The target is RNA polymerase subunit sigma-24 from a Bacillota bacterium.

Target sequence: MVIRNRLLFDEVKHLPLIETETELIKRASEGNPEAFEVLVQRYQKYVYNLALSVIGNRDEAFDAAQETFIRAWRSLKDFRGDARFSTWIYRIAYRVSLTVVARKRPLPIDDLPEPICEDASANPEEAAENDYRQALLRRAIMNLAPAYRTALILYHLEDLSYEEIASITGVPIGTVRTHLHRGRNYLKREIVRLSGGDENEM

Starting minibinder sequence: MTIEEKMKIYREALKMMLSTPNPELKKNQEATMEKIEKYIRENVEDEEDIQLLLVLGRSFFKLIVKYPLHLLSKEDGGVILDDNF

Structure prediction before any mutation:
Amino acid sequence: MVIRNRLLFDEVKHLPLIETETELIKRASEGNPEAFEVLVQRYQKYVYNLALSVIGNRDEAFDAAQETFIRAWRSLKDFRGDARFSTWIYRIAYRVSLTVVARKRPLPIDDLPEPICEDASANPEEAAENDYRQALLRRAIMNLAPAYRTALILYHLEDLSYEEIASITGVPIGTVRTHLHRGRNYLKREIVRLSGGDENEM
Amino acid sequence: MTIEEKMKIYREALKMMLSTPNPELKKNQEATMEKIEKYIRENVEDEEDIQLLLVLGRSFFKLIVKYPLHLLSKEDGGVILDDNF
């Protein structure tokens, strides 16, 4: 992006310093809504993904993600920096998401993946192959049982350690390892199924 | 009314506006945010609560408009599921 380099070079001379996350957290904890907005924009995708992985419903996950930031705002004065801010906010998100699940009427266990809205693209040849693969992968993950998709999302998308996942979810670290192992195997099968399934490869 | 209940009011308003068939409203982010702000100020009296709701509205409006509300990739380029699958 050569064009942006020249603009960026001239403008850097006059830009204010970029705040560190620690500085953002301090200003937000003192009641600065603009600093908090930067934190929301930084974490909103990850918080939503965690909520979706637990809840399995887009509208409820969206509500849970916003509830998470409301609680984070009110509790930010209590953040002492003993854990990473990401771990701290993920714990809030997980707890909010479990409350949503606990309020839902129990449904029969469905060993089939949740229904996926098929894309209505009329011209697949113009779609970028990477965009198609990413959509397929995301769809396959969401069709897994919640324990497996949550572990996969936290480990692979959010880059959390086994210990952090165990701390966030409250399951033993050995269970995290099992969920990841089984989750990857189920994910491979689901990707094959969604990609049209090579029926000749059994 | 708790902040959680006020946030529910905002979320329902945002969902209704985004479901509207009016494509100019979806494309004009500032006009949409002005209507959301008006709605919030008509239903919420506490300025600190209003500012929090506006922060969340701006941030999640950009998320909803720009990206699908399903599993989002990492900001730096996608899902990182490596050869260990």
């Amino acid at each position: 992006m050569v064009i942006r380099n020249r603009l960026l070079f001239d403008e850097v001379k006059h830009l204010p310093l970029i705040e560190t996350e620690t500085e953002l957290i301090k200003r937000a904890s003192e009641g600065n809504p603009e600093a908090f907005e930067v934190l929301v924009q930084r974490y909103q995708k990850y918080v939503y993904n965690l909520a979706l992985s637990v809840i399995g419903n887009r509208d409820e996950a969206f509500d849970a993600a916003q509830e998470t930031f409301i609680r984070a705002w009110r509790s930010l004065k209590d953040f002492r920096g003993d854990a990473r801010f990401s771990t701290w906010i993920y714990r809030i998100a997980y707890r909010v998401s479990l409350t949503v699940v606990a309020r839902k009427r129990p449904l029969p266990i469905d060993d089939l993946p949740e229904p996926i809205c098929e894309d209505a693209s009329a011209n697949p040849e113009e779609a970028a192959e990477n965009d198609y693969r990413q959509a397929l992968l995301r769809r396959a993950i969401m069709n897994l049982a919640p324990a497996y998709r949550t572990a996969l999302i936290l480990y692979h998308l959010e880059d959390l350690s086994y210990e952090e996942i165990a701390s966030i979810t409250g399951v033993p670290i050995g269970t995290v390892r099992t969920h990841l192992h089984r989750g990857r195997n189920y994910l491979k099968r689901e990707i094959v199924r969604l990609s049209g399934g090579d029926e000749n490869e059994m | 009314m708790t902040i959680e209940e006020k946030m529910k009011i905002y979320r329902e308003a945002l969902k209704m506006m985004l479901s509207t068939p009016n494509p100019e409203l979806k494309k004009n982010q500032e006009a949409t945010m002005e209507k959301i702000e008006k709605y919030i100020r008509e239903n919420v009296e506490d300025e600190e609560d209003i500012q929090l709701l506006l922060v969340l509205g701006r941030s999640f409006f950009k998320l909803i408009v720009k990206y699908p509300l399903h599993l989002l990739s990492k900001e730096d380029g996608g899902v990182i599921l490596d050869d260990n699958f």

Every structure and every judgement of binding here is a computed prediction, not a measurement.

With the starting design as the reference, Val79Lys leaves the modelled interface about as good as before. The valine, in a binder loop, rests on target Leu137 and Leu157, whereas the lysine, in a shifted pose, hydrogen-bonds to the backbone of target His156 and pairs with Asp159. Trading hydrophobic for polar contacts seems to come out even, and the mutation is not kept.

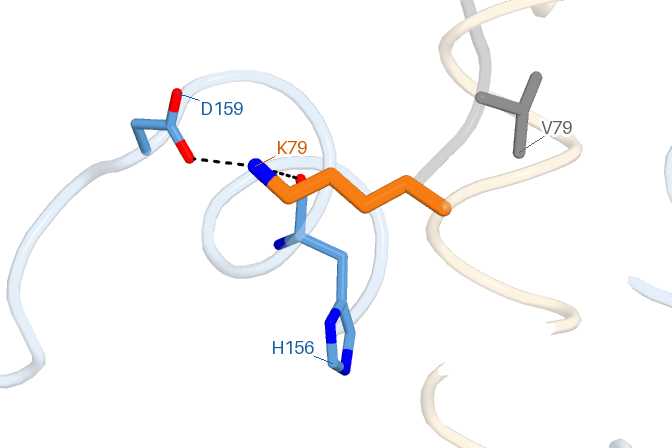
Val79Lys with the old binder overlaid on the new pose, showing the old side chain in gray, the new in orange, and target His156 and Asp159 in blue. Here and below, any dashes link polar atoms that lie close in one sampled model; some don't hold up in repeat predictions, and the text doesn't count them.

With Val55Trp, the modelled interface deteriorates sharply. The valine sits on binder helix 3 against target Pro33 and Glu37, and with tryptophan there the binder cannot be placed reliably. The indole is probably too large for this close approach between helices.

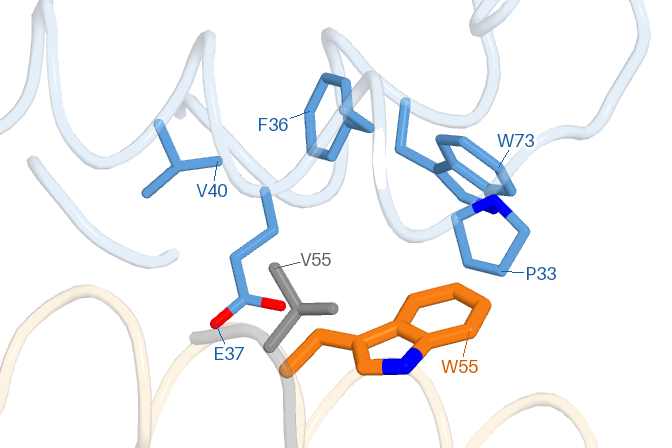
Val55Trp among target Pro33, Phe36, Glu37, Val40 and Trp73.

Leu71Phe improves the modelled interface greatly and becomes the reference. On binder helix 4, the leucine touches target Asn49, Leu52 and Arg138; the phenylalanine lies instead against target Tyr48 and Phe62. The pose shifts, and binder Ser59 gains a hydrogen bond to target Gln41 while binder Phe85 gives up some packing. Setting a ring against two aromatic neighbours plausibly drives the gain, although the wider adjustment may contribute.

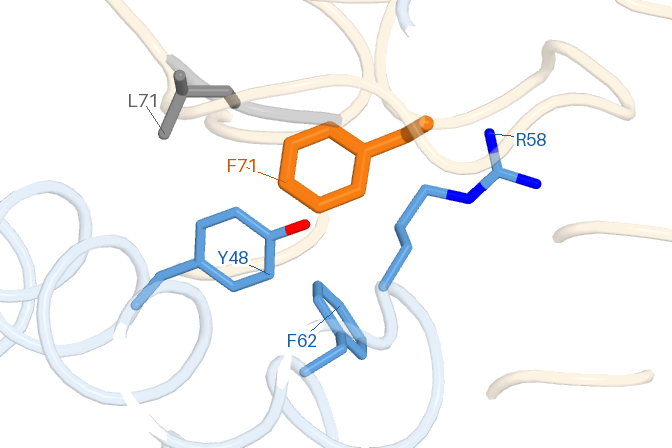
Leu71Phe with target Tyr48, Arg58 and Phe62, the old binder overlaid on the new pose.

On this new reference, Ser59Arg makes the modelled interface deteriorate severely. The helix 3 serine fits against target Val40 and Gln41, hydrogen-bonds to the latter and makes a backbone hydrogen bond with target Gln44. The arginine variant has no dependable pose, which suggests that this snug spot cannot take a long, charged side chain.

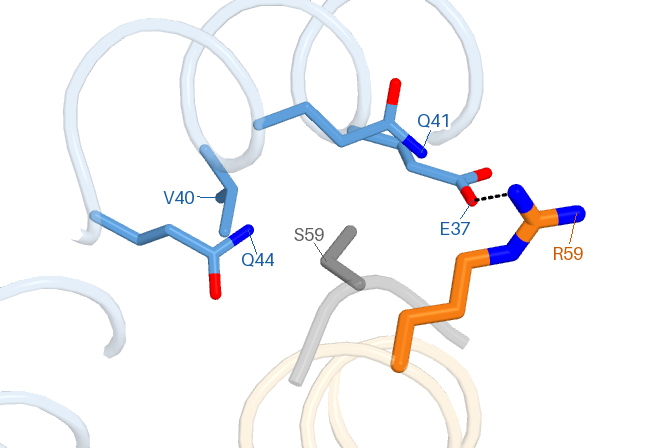
Ser59Arg beside target Glu37, Val40, Gln41 and Gln44.

Ile3Trp makes little difference to the modelled interface and is set aside. The isoleucine, early in binder helix 1, touches target Glu67, Ile70, Arg71 and Arg74. Tryptophan keeps only Ile70 and Arg74 as the pose shifts, so the added bulk apparently finds no extra surface to cover.

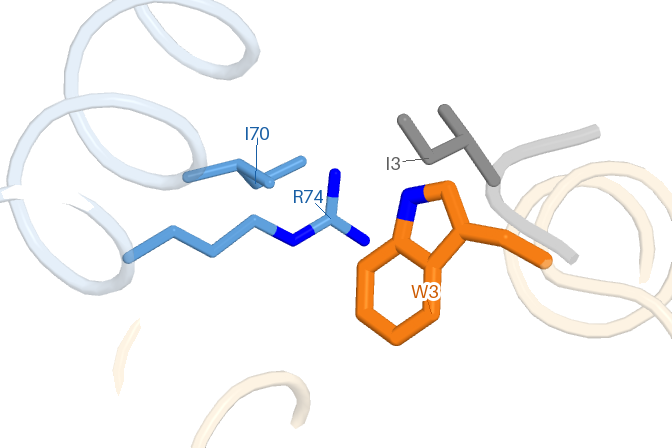
Ile3Trp with target Ile70 and Arg74, the old binder superposed on the new pose.

The modelled interface also holds level with Arg11Met, and the reference stays. The helix 1 arginine forms a salt bridge with target Asp63, whereas methionine leans on target Phe62 and Gln66. In the adjusted pose, binder Glu4 pairs with target Arg74, which may help offset the lost bridge.

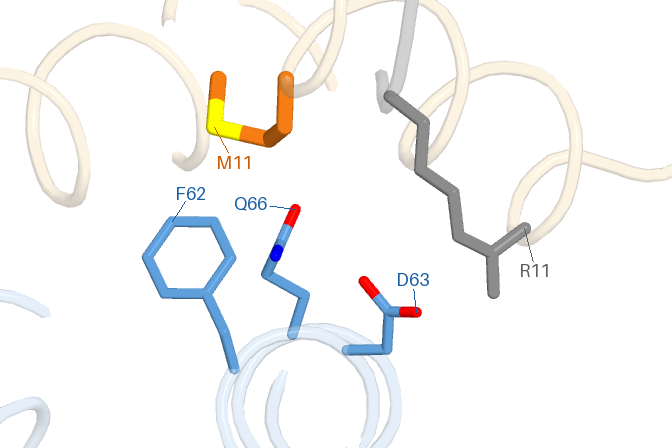
Arg11Met near target Phe62, Asp63 and Gln66.

Lys6Ile has no appreciable effect on the modelled interface and is not carried forward. Either side chain reaches from binder helix 1 to target Ile70. Presumably the hydrocarbon stretch of lysine already supplies what this contact can use.

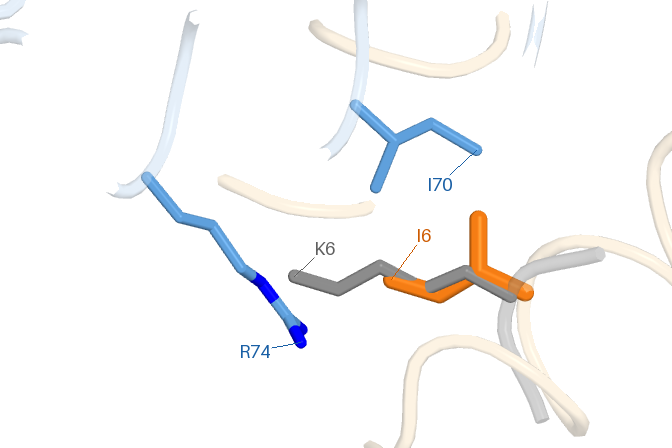
Lys6Ile beside target Ile70 and Arg74.

With Phe60Trp, the modelled interface fares about the same, so phenylalanine stays. From binder helix 3 it nestles among target Val40, Gln44, Phe62, Ala65, Gln66 and Phe69. Tryptophan loses Val40 and Phe69 but reaches target Tyr48 and hydrogen-bonds to Gln66. The site seems to accommodate a larger aromatic ring without rewarding it.

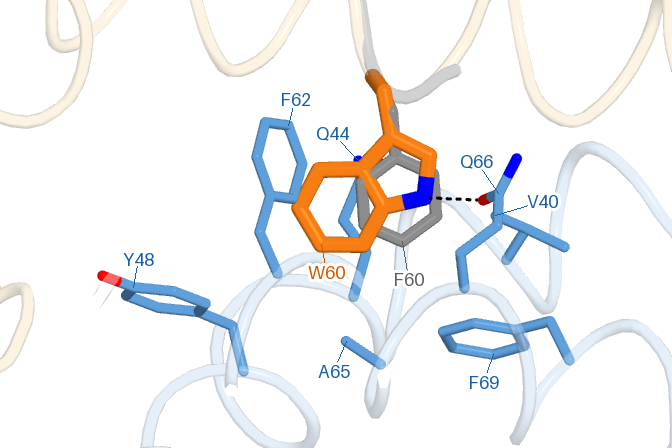
Phe60Trp among target Val40, Gln44, Tyr48, Phe62, Ala65, Gln66 and Phe69.

Gly78Leu causes a large deterioration of the modelled interface. This binder loop glycine only grazes target Leu52, Arg138 and Met142, and the leucine just brushes target Leu137 in a different pose. Such faint contacts do not explain the loss; the loop may need a backbone conformation that glycine adopts more easily.

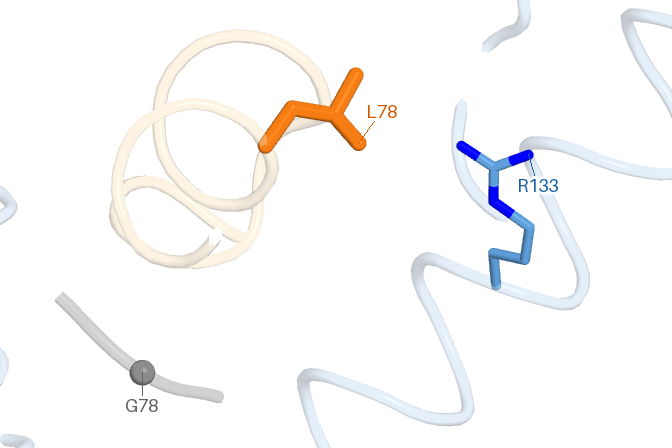
Gly78Leu with target Arg133, the old binder overlaid on the new pose.

The modelled interface deteriorates with Leu56Val. The helix 3 leucine extends into a hydrophobic patch of target Val40, Phe69 and Ile70, while valine meets only target Gln66. One carbon shorter and branched nearer the backbone, valine probably lacks the reach to fill the patch.

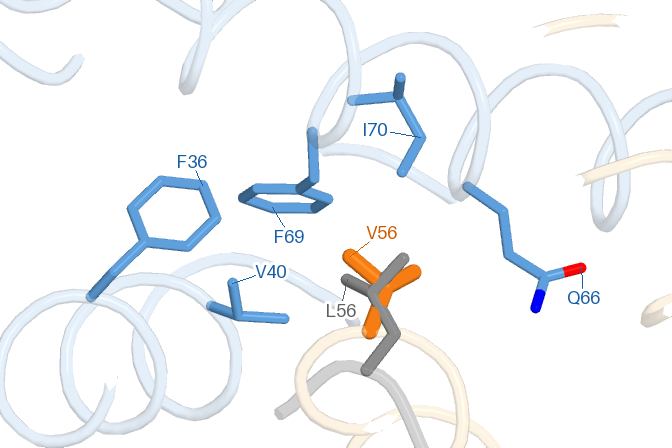
Leu56Val among target Phe36, Val40, Gln66, Phe69 and Ile70.

Phe85Trp leaves the modelled interface on a par with the reference and is not adopted. The binder's terminal phenylalanine touches target Leu137 and Leu157 and has a backbone hydrogen bond with Gln134. Tryptophan drops that bond and adds packing against target Ile141 and His156, apparently for no net benefit.

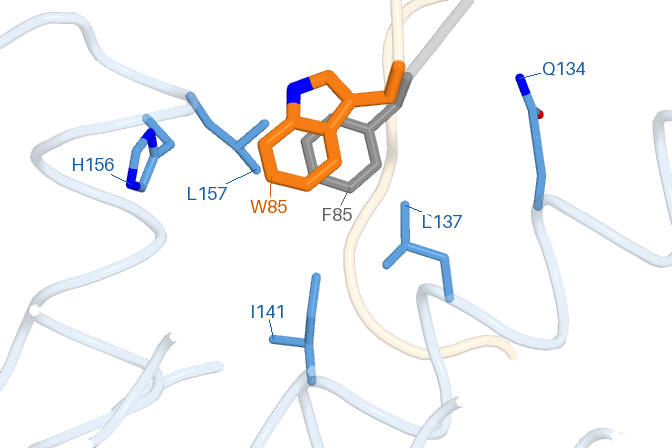
Phe85Trp with target Gln134, Leu137, Ile141, His156 and Leu157.

With Ser73Val, the modelled interface deteriorates markedly. The serine, in the loop after binder helix 4, makes a backbone hydrogen bond with target Arg58. Valine holds no lasting contact, the pose shifts, and binder His70 loses its own backbone bond with that arginine. A branched, nonpolar side chain may disturb the local shape that supports both bonds.

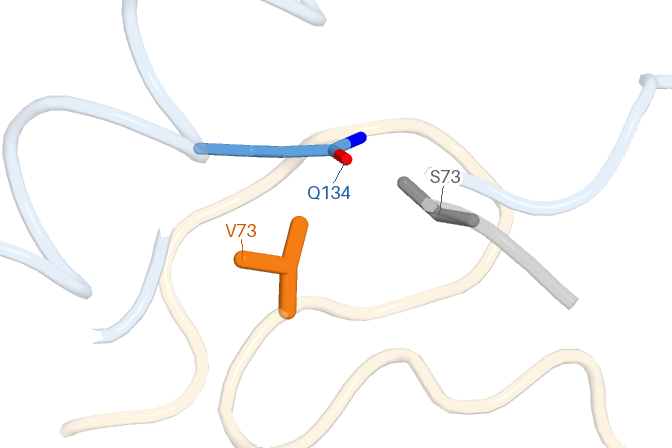
Ser73Val with target Gln134, the old binder superposed on the new pose.

Lys6Tyr is essentially neutral for the modelled interface, and the reference stands. The lysine's contact with target Ile70 gives way to a glancing touch on target Gln66, while binder Arg11 gains a salt bridge to target Asp59. Together with the isoleucine variant, this suggests that little depends on the side chain at binder position 6.

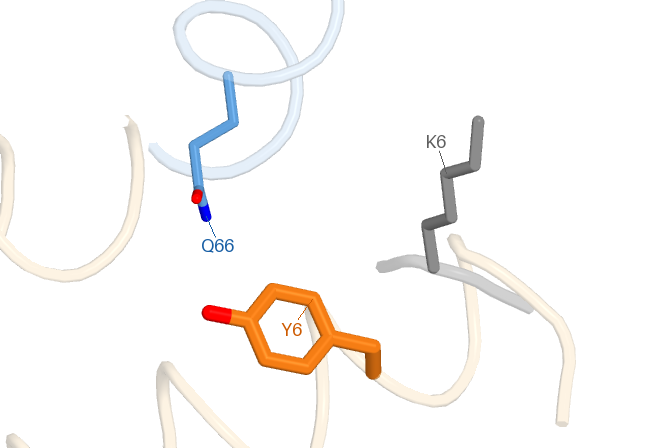
Lys6Tyr with target Gln66, the old binder overlaid on the new pose.

With Leu14Lys, the modelled interface improves, and this variant, which retains Leu71Phe, becomes the reference. The helix 1 leucine simply rests on target Phe62. In a shifted pose, lysine preserves that contact and adds salt bridges to target Asp59 and Asp63. It likely suits this mixed surface because its carbon chain can cover the ring while its amino group reaches the acids.

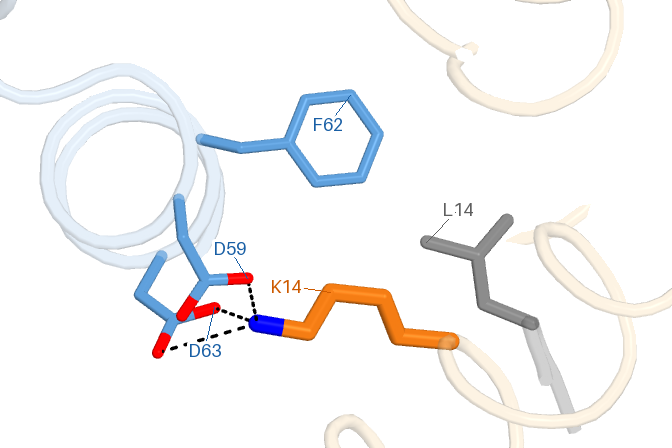
Leu14Lys beside target Asp59, Phe62 and Asp63.

Phe60Thr makes the modelled interface deteriorate steeply. In the current reference, the binder's ring contacts target Gln44, Phe62, Ala65, Gln66 and Phe69; with threonine, no trustworthy pose emerges. A small polar side chain presumably leaves this pocket unfilled.

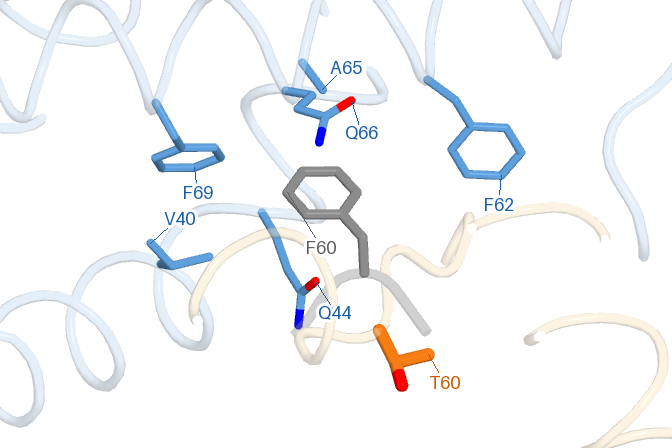
Phe60Thr among target Val40, Gln44, Phe62, Ala65, Gln66 and Phe69.

Arg58Gly also brings a large deterioration of the modelled interface. The binder's helix 3 arginine forms a salt bridge with target Glu37, and the glycine variant cannot be positioned with confidence. Glycine both removes the charge and tends to destabilize helices, and either effect could be responsible.

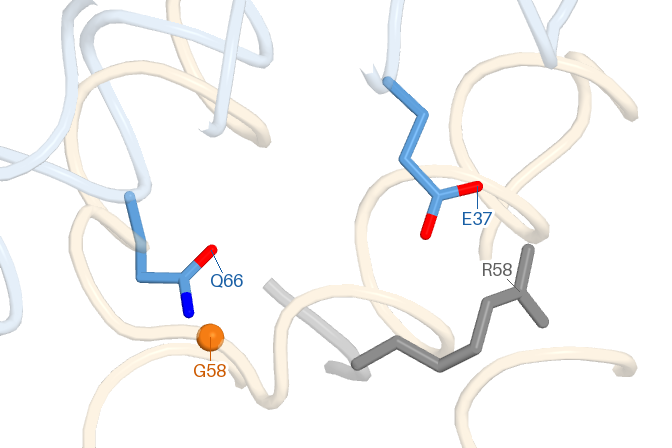
Arg58Gly with target Glu37 and Gln66, the variant overlaid on the earlier design's pose.

With Ile80His, the modelled interface deteriorates. The binder loop isoleucine only skims target Arg138 and Leu157, and histidine finds no consistent partner. As the pose shifts, binder Ser59 loses its backbone hydrogen bond with target Gln44. The local contacts explain little, so the cost may be indirect.

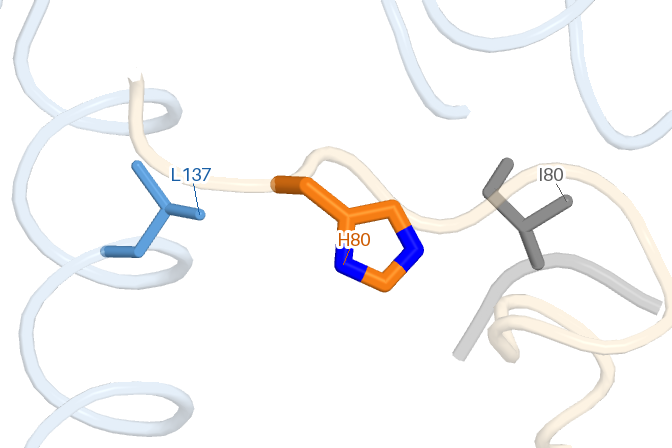
Ile80His with target Leu137, the old binder superposed on the new pose.

Phe60Tyr leaves the modelled interface roughly level and is not kept. The pose shifts, and of the target residues around the original ring, tyrosine retains only Phe62, while binder Asp82 gains a salt bridge to target Lys45. The contacts do not fully explain this tolerance, but alongside tryptophan and threonine it suggests a need for aromatic bulk here.

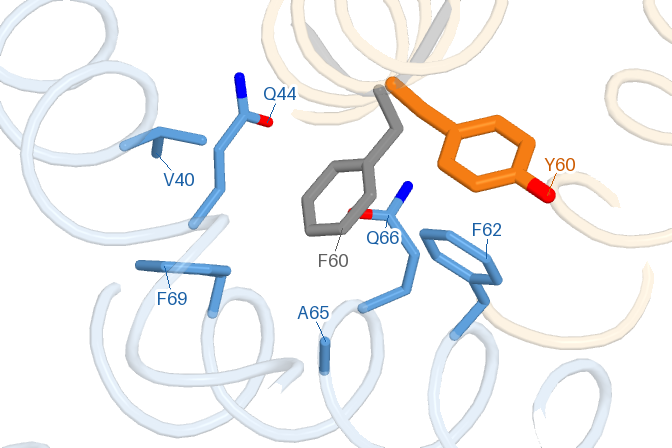
Phe60Tyr among target Val40, Gln44, Phe62, Ala65, Gln66 and Phe69.

The best design overall is Leu14Lys + Leu71Phe, whose modelled interface is confidently predicted and greatly improved over the start.

Final sequence: MTIEEKMKIYREAKKMMLSTPNPELKKNQEATMEKIEKYIRENVEDEEDIQLLLVLGRSFFKLIVKYPLHFLSKEDGGVILDDNF

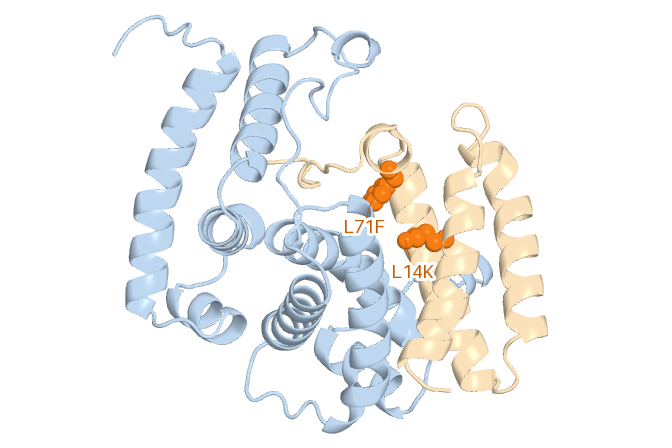
The whole final complex, with the target in pale blue, the binder in pale orange and the side chains changed by Leu14Lys + Leu71Phe as orange spheres.

Against this target, the predictions favor a closely fitted binder helix 3. That means a compact residue such as valine at position 55, leucine at 56 to reach target Val40, Phe69 and Ile70, arginine at 58 opposite target Glu37, a small residue such as serine at 59, and an aromatic ring at 60. Around target Phe62, they favor phenylalanine at binder position 71, which also meets target Tyr48, and lysine at binder position 14, which also pairs with target Asp59 and Asp63.

They disfavor crowding binder positions 55 and 59 or cutting back the side chains at 56, 58 and 60. They also favor retaining Ser73, Gly78 and Ile80 in the binder's loop, where sparse contact does not mean freedom to mutate. Binder positions 3, 6, 11, 79 and 85 tolerate the substitutions tried, but none of those changes brings a predicted gain in binding.